The target is an anti-sigma factor antagonist from the bacterium Micromonospora. Its binding site spans helices and neighbouring loops, with acidic side chains alongside exposed hydrophobic ones.

Target sequence: MQLPTPGEGSGRVVLAPVGDLDIATVPGLERTLDEALGRVGLLEIVVDLSAVTFLDSTAVAALLRGAAEAVGRGATLRLIDPQPVVSRVLRITAVGRLLGLPDDHGDRPPGVADPAPWRR

The binder is a 93-residue minibinder that meets this site mainly through its first two helices.

Starting sequence: GPEEAADMVLKFLKVFQYFVFKNDYKFPPEAIKIIRKIKNIFKKLLQIKPDEIEKKDLEKIVKLFGKLVEKYPELVDEITLNGFLEFKNFVEN

The predicted pose of the binder on its target:
């Protein structure tokens, strides 16, 4: 890089979806994730949730799949800045930690094996 | 009471999310419209306090999901149906 980067962003892709991520809009999110995952030199995908107003389970599954694919390529995927309703959905599904959000210690079920990833 | 209603909303939200996930993109367009109406009610309910939950919103969820059960029974497995019937019984009693 000829310039000092605007930080550590070489190899970082920021995705900023807008509105509800639900069964009708998830295919667009999946295309955007696939494009990011195909970038040469990818190190990190950051999904900025500040303009996202809801997530349904298909959106959570797409993000988890994207995160797993990022790891397979030596990269990471993390979520940032969820609105309160989105935080609550992620907390209910117990997947926020897997996607790089800070711990919410009050939501972890006590010592019981989780049979499905979305219940963790 | 209000805490019971909030608990039932969260419990059925989990069932509803399972239903949406399990059936993925195989919903007919009319079913998608109904699913999104139900989702919008949950979106509202997740942003208010338990004592602000109105019975009319719970009744609307029962009515809308009932249409899915009636019109698309092949999309509703036993786990989903049992969760719906528990929620419906709570709302109606």
């Amino acid at each position: 890089m000829q310039l000092p980067t605007p930080g550590e962003g070489s190899g970082r892709v920021v995705l900023a979806p807008v509105g509800d991520l639900d069964i009708a809009t998830v295919p667009g999110l999946e295309r955007t994730l696939d494009e990011a995952l195909g970038r040469v030199g990818l190190l990190e995908i950051v999904v900025d949730l500040s303009a996202v107003t809801f997530l349904d389970s298909t959106a959570v599954a797409a993000l988890l799949r994207g995160a797993a694919e990022a790891v397979g390529r030596g990269a990471t995927l993390r979520l940032i800045d969820p609105q309160p309703v989105v935080s609550r959905v992620l907390r209910i599904t117990a997947v926020g930690r897997l996607l790089g959000l800070p711990d919410d210690h009050g939501d972890r079920p006590p010592g019981v094996a989780d049979p499905a990833p979305w219940r963790r | 009471g209000p805490e019971e209603a909030a608990d039932m909303v969260l419990k059925f939200l989990k069932v509803f999310q399972y239903f949406v996930f399990k059936n993925d993109y195989k919903f007919p367009p009319e079913a998608i419209k109904i699913i999104r109406k139900i989702k919008n009610i949950f979106k509202k309910l997740l942003q208010i306090k338990p004592d602000e939950i109105e019975k009319k919103d719970l009744e609307k969820i029962v009515k809308l999901f009932g249409k899915l059960v009636e019109k698309y029974p092949e999309l509703v497995d036993e786990i989903t149906l049992n969760g719906f019937l528990e929620f419906k019984n709570f709302v109606e009693n």

Every structure and binding outcome here is a computational prediction, and none comes from an experiment. Each round compares one binder mutation with the best design so far, the incumbent.

## Round 1: Q47F

Q47F leaves the binder's predicted hold looser than in the starting design. Gln47, on helix 2, rests against the target's Val85. With phenylalanine there, no reliable pose emerges, so the contacts cannot tell us why it fails.

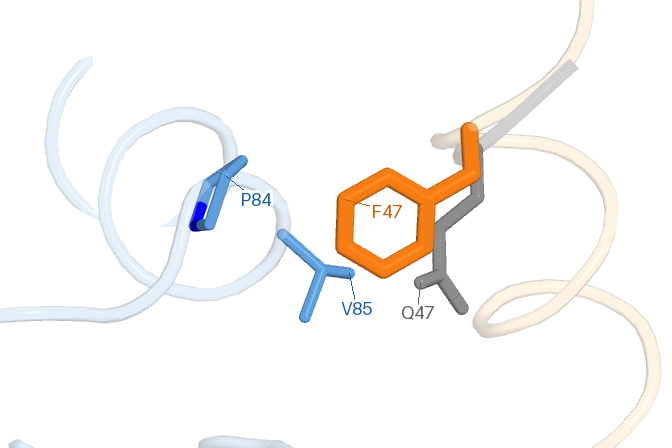
Q47F on the earlier pose near target Pro84 and Val85, with the old side chain gray, the new one orange and target residues blue. The close-ups each come from a single predicted structure, whose polar contacts are dashed; the text follows the consensus of the predictions, so the two can differ.

## Round 2: L46R

Predicted affinity decreases sharply following L46R. Leu46, on helix 2, lies against the target's Val85 and Arg88, and its backbone hydrogen-bonds to that arginine. The variant has no dependable pose, but replacing a compact hydrophobic group with a long, charged one probably spoils this packing.

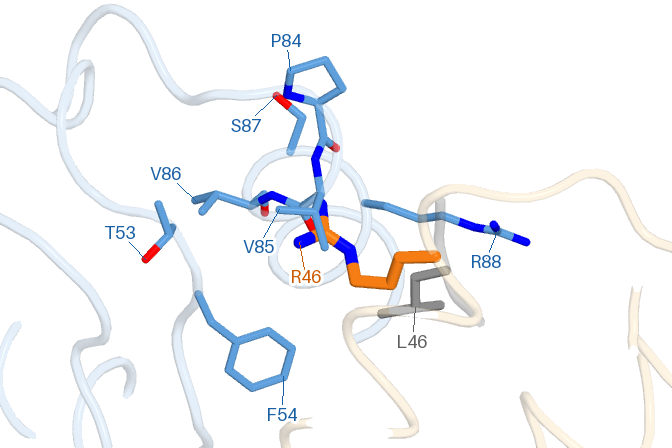
L46R on the earlier pose, near target Phe54, Val85 and Arg88.

## Round 3: K39Q

K39Q seems to hurt modelled binding badly. From helix 2, Lys39 forms salt bridges with the target's Asp20 and Asp22 and touches its Phe54. The variant cannot be placed with confidence, though a likely cause is that neutral glutamine cannot balance those acids.

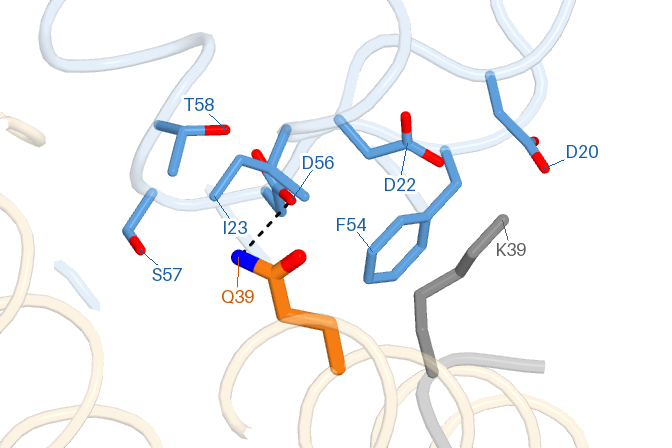
K39Q with target Asp20, Asp22 and Phe54.

## Round 4: Q17I

As a result of Q17I, much predicted affinity is lost. Gln17, on helix 1, sits against the target's Asp56 and Ser57, hydrogen-bonding with the serine. The new pose is uncertain. Isoleucine branches right beside the backbone and may fit poorly where the chains approach so closely.

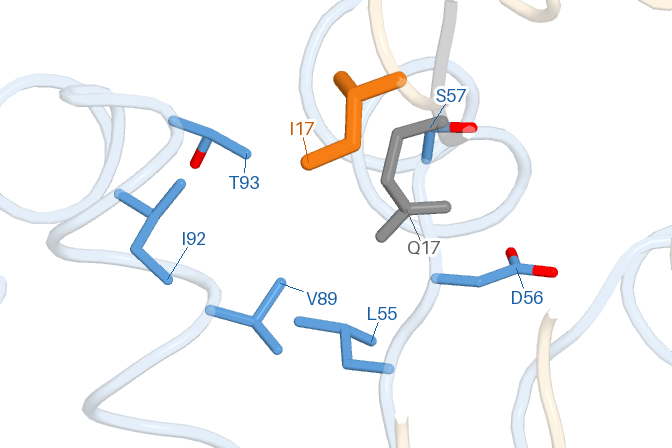
Q17I with target Asp56, Ser57 and Val89.

## Round 5: K43E

Introduced into the incumbent, K43E produces a large loss in computed binding. Lys43, on helix 2, makes a salt bridge to the target's Asp20 and leans on its Thr53 and Phe54. No trustworthy pose results, but reversing the charge plausibly turns attraction into repulsion.

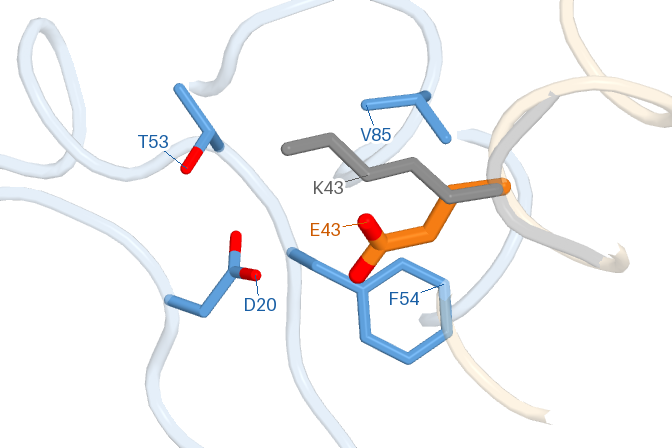
K43E on the earlier pose, near target Asp20, Thr53 and Phe54.

## Round 6: Q17M

Q17M leaves the expected hold about as it was, so the incumbent keeps Gln17. Methionine retains the hydrogen bond from its own backbone to the target's Ser57. It gives up the bond to that serine's backbone and the packing with Asp56, but reaches the target's Val89 and Thr93.

As the pose shifts, binder Leu46 meets target Phe54, and binder Phe21 loses its backbone bond to Ser57. New packing may offset the lost bonds. Set beside isoleucine, this suggests that a flexible shape matters more here than polarity.

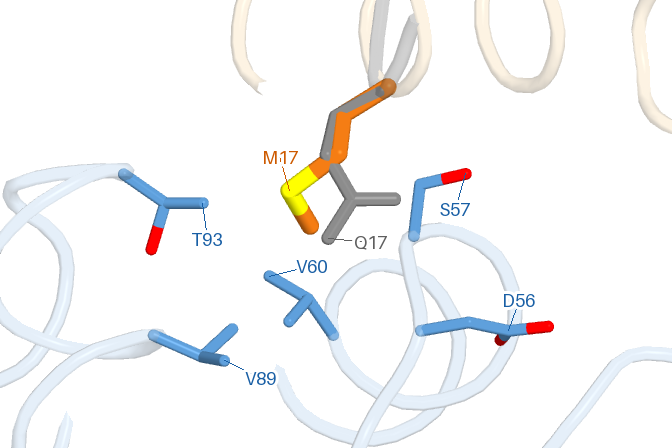
Q17M with target Ser57, Val89 and Thr93, the old binder overlaid on the new pose.

## Round 7: L46E

Computed affinity falls steeply following L46E. Where leucine nestled against the target's Val85 and Arg88, glutamate yields no convincing pose, despite the chance to pair with that arginine. Both charges fare badly, which points to a need for nonpolar packing.

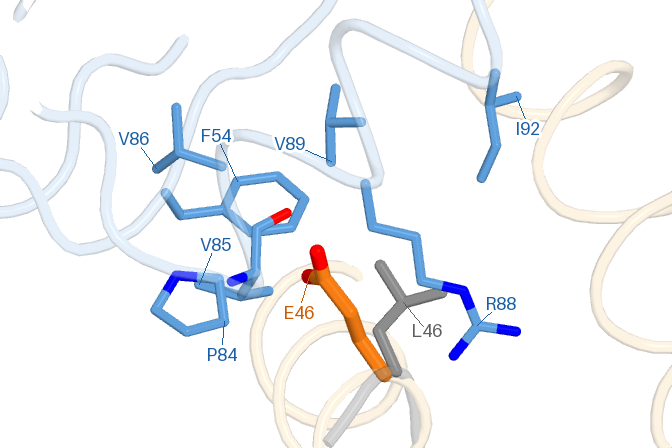
L46E on the earlier pose, near target Val85, Arg88 and Val89.

## Round 8: L13F

L13F seems to help predicted binding, and the variant becomes the incumbent. Leu13, on helix 1, only grazes the target's Ile92, whereas phenylalanine engages its Phe54, Val89 and Ile92. The pose adjusts, with binder Leu46 trading target Val85 for Phe54. The larger ring probably fills hydrophobic space that leucine leaves open.

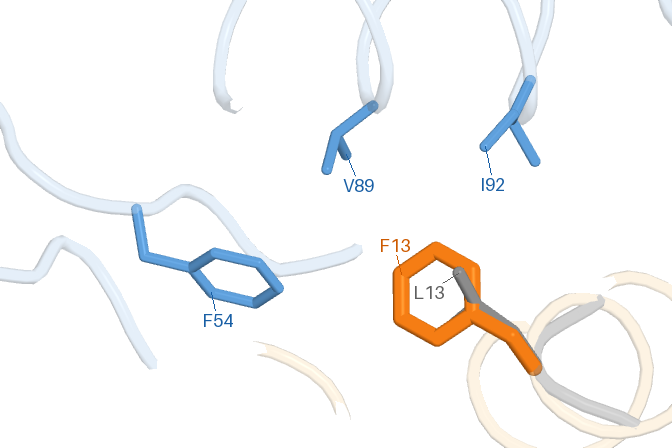
L13F with target Phe54, Val89 and Ile92, the old binder overlaid on the new pose.

## Round 9: F21L

As a result of F21L, predicted affinity is gained, and the mutation joins L13F in the incumbent. On helix 1, Phe21 contacts the target's Ala61, while leucine settles against its Ser57. The smaller side chain may sit more comfortably on this target helix, although the contact swap alone does not explain the gain.

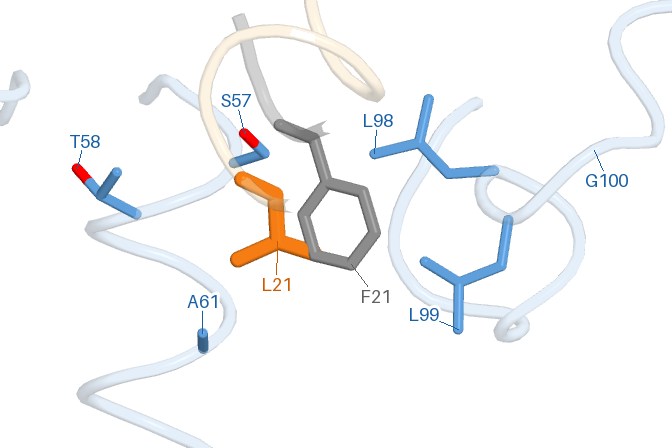
F21L with target Ser57, Thr58 and Ala61.

## Round 10: L46W

Placed in the incumbent, L46W produces a heavy loss in modelled binding. Tryptophan keeps the backbone bond to the target's Arg88 but leaves its Phe54 for Val85, Arg88, Ile92 and Trp118. The pose moves, and binder Gln47 loses target Val85. The bulky ring apparently makes its contacts at the expense of the overall fit.

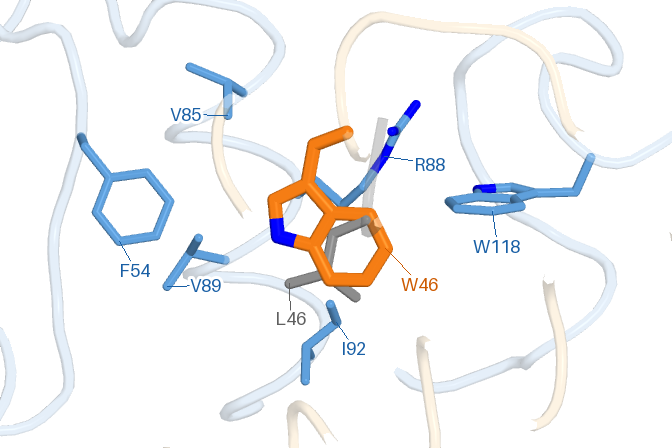
L46W with target Phe54, Arg88, Ile92 and Trp118.

## Round 11: I35H

I35H leaves the predicted hold far looser. Ile35, on helix 2, just brushes the target's Ile23, and histidine makes similarly faint contact with Ile23 and Asp56. The pose shifts, bringing binder Arg36 against Ile23. These contacts explain little, but a polar ring might disturb the binder's own packing.

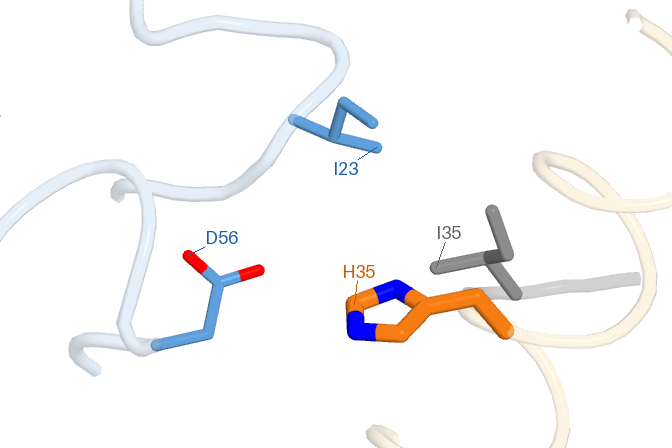
I35H with target Ile23 and Asp56.

## Round 12: L46Y

Expected affinity drops far below the incumbent's following L46Y. Leucine contacts the target's Phe54 and bonds through its backbone to Arg88, while tyrosine gives no reliable pose. Together with tryptophan and the charged variants, this suggests a spot that limits size as well as polarity.

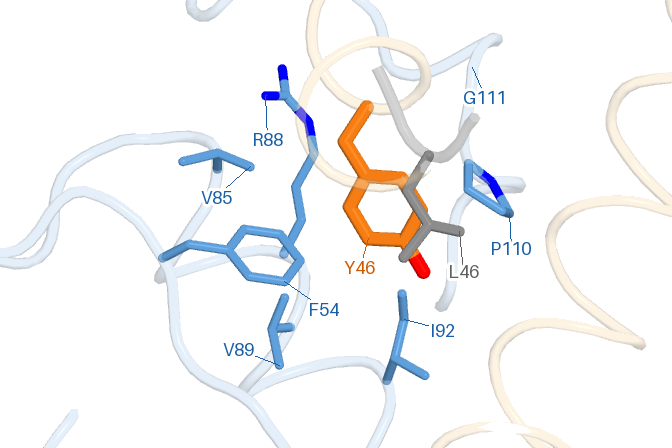
L46Y with target Phe54, Val85 and Arg88.

## Round 13: F13W

F13W appears to hurt computed binding severely. Tryptophan keeps the target's Phe54 but exchanges its Val89 and Ile92 for Asp56. Binder Gln17 gains hydrogen bonds to target Ser57, which evidently do not compensate. The double ring may be too large to seat in the hydrophobic patch.

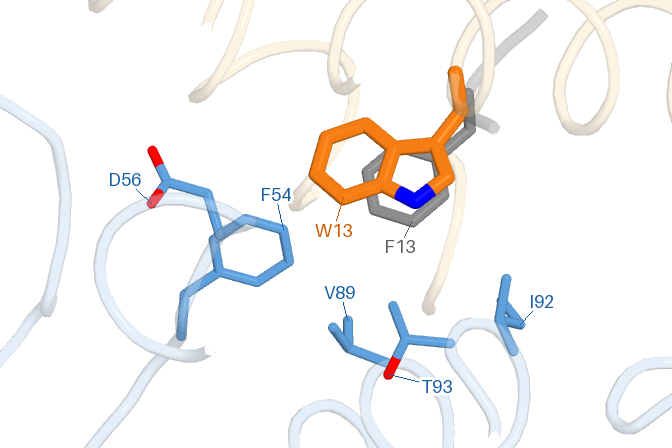
F13W with target Phe54, Asp56, Val89 and Ile92.

## Round 14: F13Y

With F13Y, predicted affinity is lost, though less than with tryptophan. Tyrosine holds on to the target's Phe54 and Ile92 but not Val89, and binder Gln17 comes away from target Asp56. The added hydroxyl is probably awkward among nonpolar neighbours, so Phe13 stays.

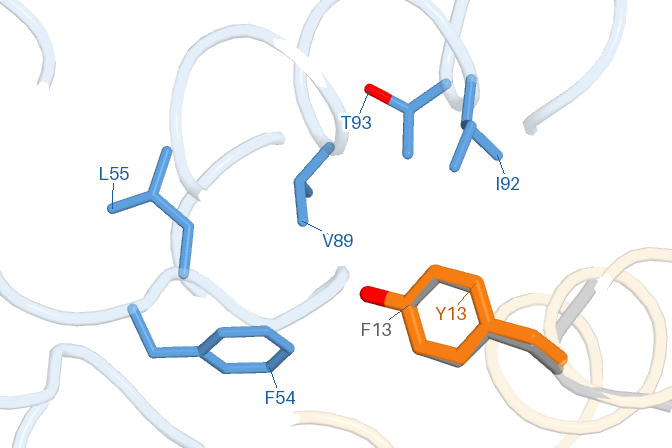
F13Y with target Phe54, Val89 and Ile92.

## Round 15: D24K

Introduced into the incumbent, D24K produces a large gain in predicted binding and is carried forward with L13F and F21L. Asp24, on helix 1, has no consistent partner on the target. Lysine reaches target Thr58, and binder Leu21 picks up target Ala61. No new salt bridge appears, but swapping a negative charge for a positive one may also suit this acidic site.

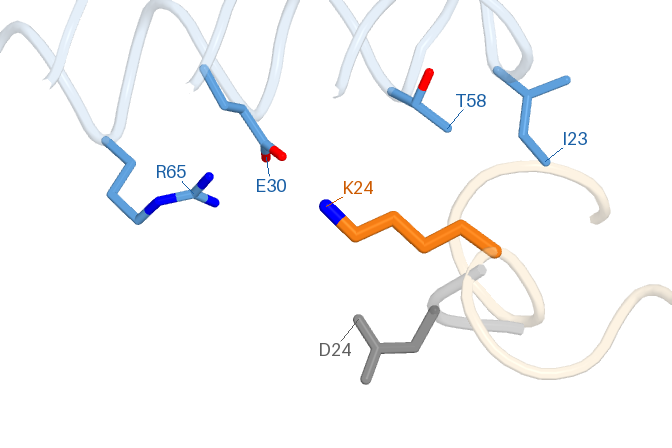
D24K with target Glu30 and Thr58, the old binder overlaid on the new pose.

## Round 16: K14V

K14V leaves the modelled hold much looser. Lys14, on helix 1, lies against the target's Ile92, which valine scarcely reaches. Lysine's long hydrocarbon stem probably supplies that packing. Losing a positive charge, or valine's weaker preference for helices, could add to the cost.

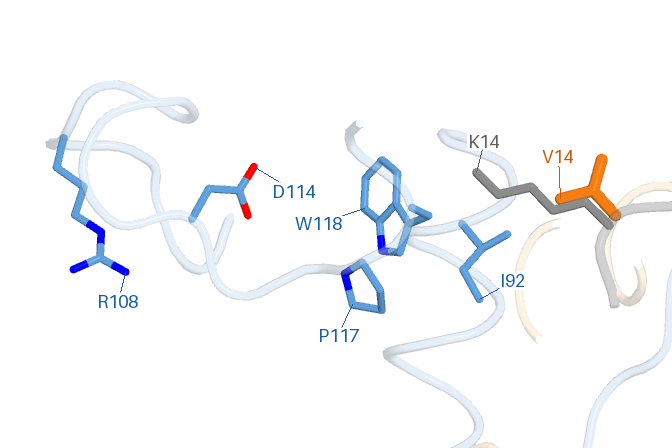
K14V with target Ile92, Asp114 and Trp118.

## Round 17: I35L

Predicted affinity is roughly maintained following I35L, and the incumbent keeps Ile35. Both side chains only skim the target's Ile23. Since leucine is tolerated and histidine is not, hydrophobic character seems to count for more here than exact branching.

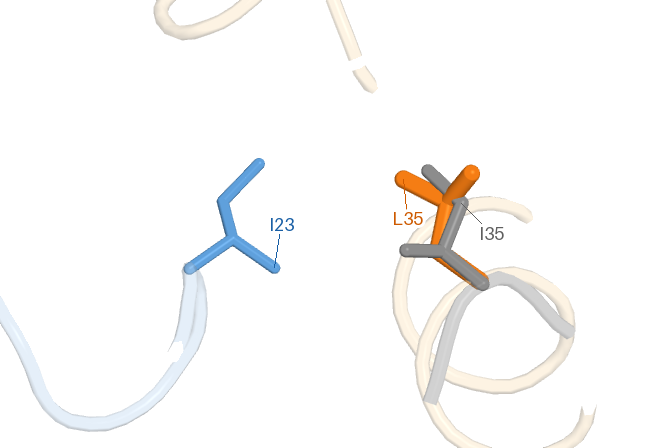
I35L with target Ile23.

## Round 18: N40R

N40R seems to matter little for computed binding and is not kept. Asn40, on helix 2, makes glancing contact with the target's Asp20, while arginine finds no steady partner. Packing also lapses between binder Leu10 and target Ile92, and between binder Lys39 and target Asp22, without an evident net cost. Extra positive charge apparently does not help everywhere.

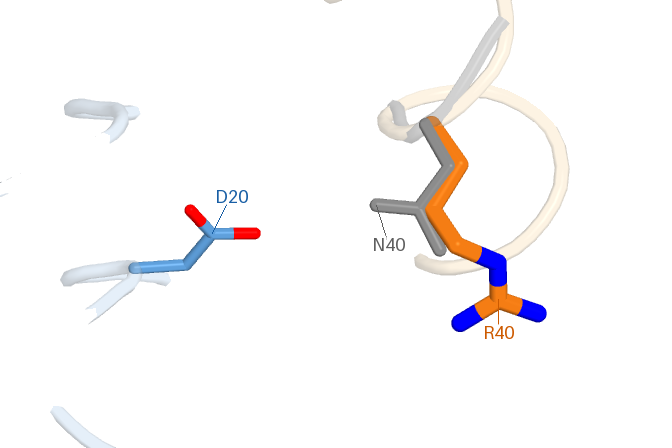
N40R with target Asp20.

## What the target wants

The best design combines L13F+F21L+D24K. It has a confidently modelled interface and is predicted to bind far better than the starting design.

Final sequence: GPEEAADMVLKFFKVFQYFVLKNKYKFPPEAIKIIRKIKNIFKKLLQIKPDEIEKKDLEKIVKLFGKLVEKYPELVDEITLNGFLEFKNFVEN

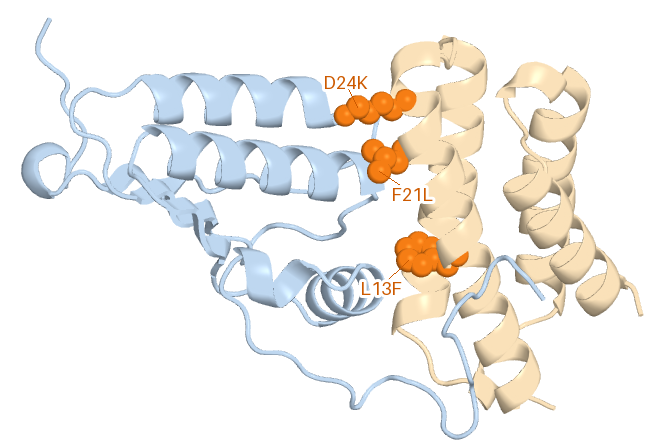
The final complex, with the target pale blue, the binder pale orange and side chains that differ from the start as orange spheres.

On the binder's first helix, the predictions favor phenylalanine at 13 to cover the target's Phe54, Val89 and Ile92, and lysine at 14 to reach that same isoleucine. Position 17 takes a flexible glutamine or methionine against target Ser57. Nearby, leucine is preferred to phenylalanine at 21, and lysine strongly to aspartate at 24.

On the second helix, they favor lysines at 39 and 43 facing the target's acidic loop, leucine at 46 against its Phe54 and Arg88, and glutamine over phenylalanine at 47. Position 35 accepts isoleucine or leucine.

The predictions argue against neutralizing Lys39 or reversing the charge of Lys43, a charge or large ring at 46, branching next to the backbone at 14 or 17, histidine at 35, and rings larger than phenylalanine at 13. Overall, they favor closely sized hydrophobic side chains, supported by positive charges placed where they can reach the target.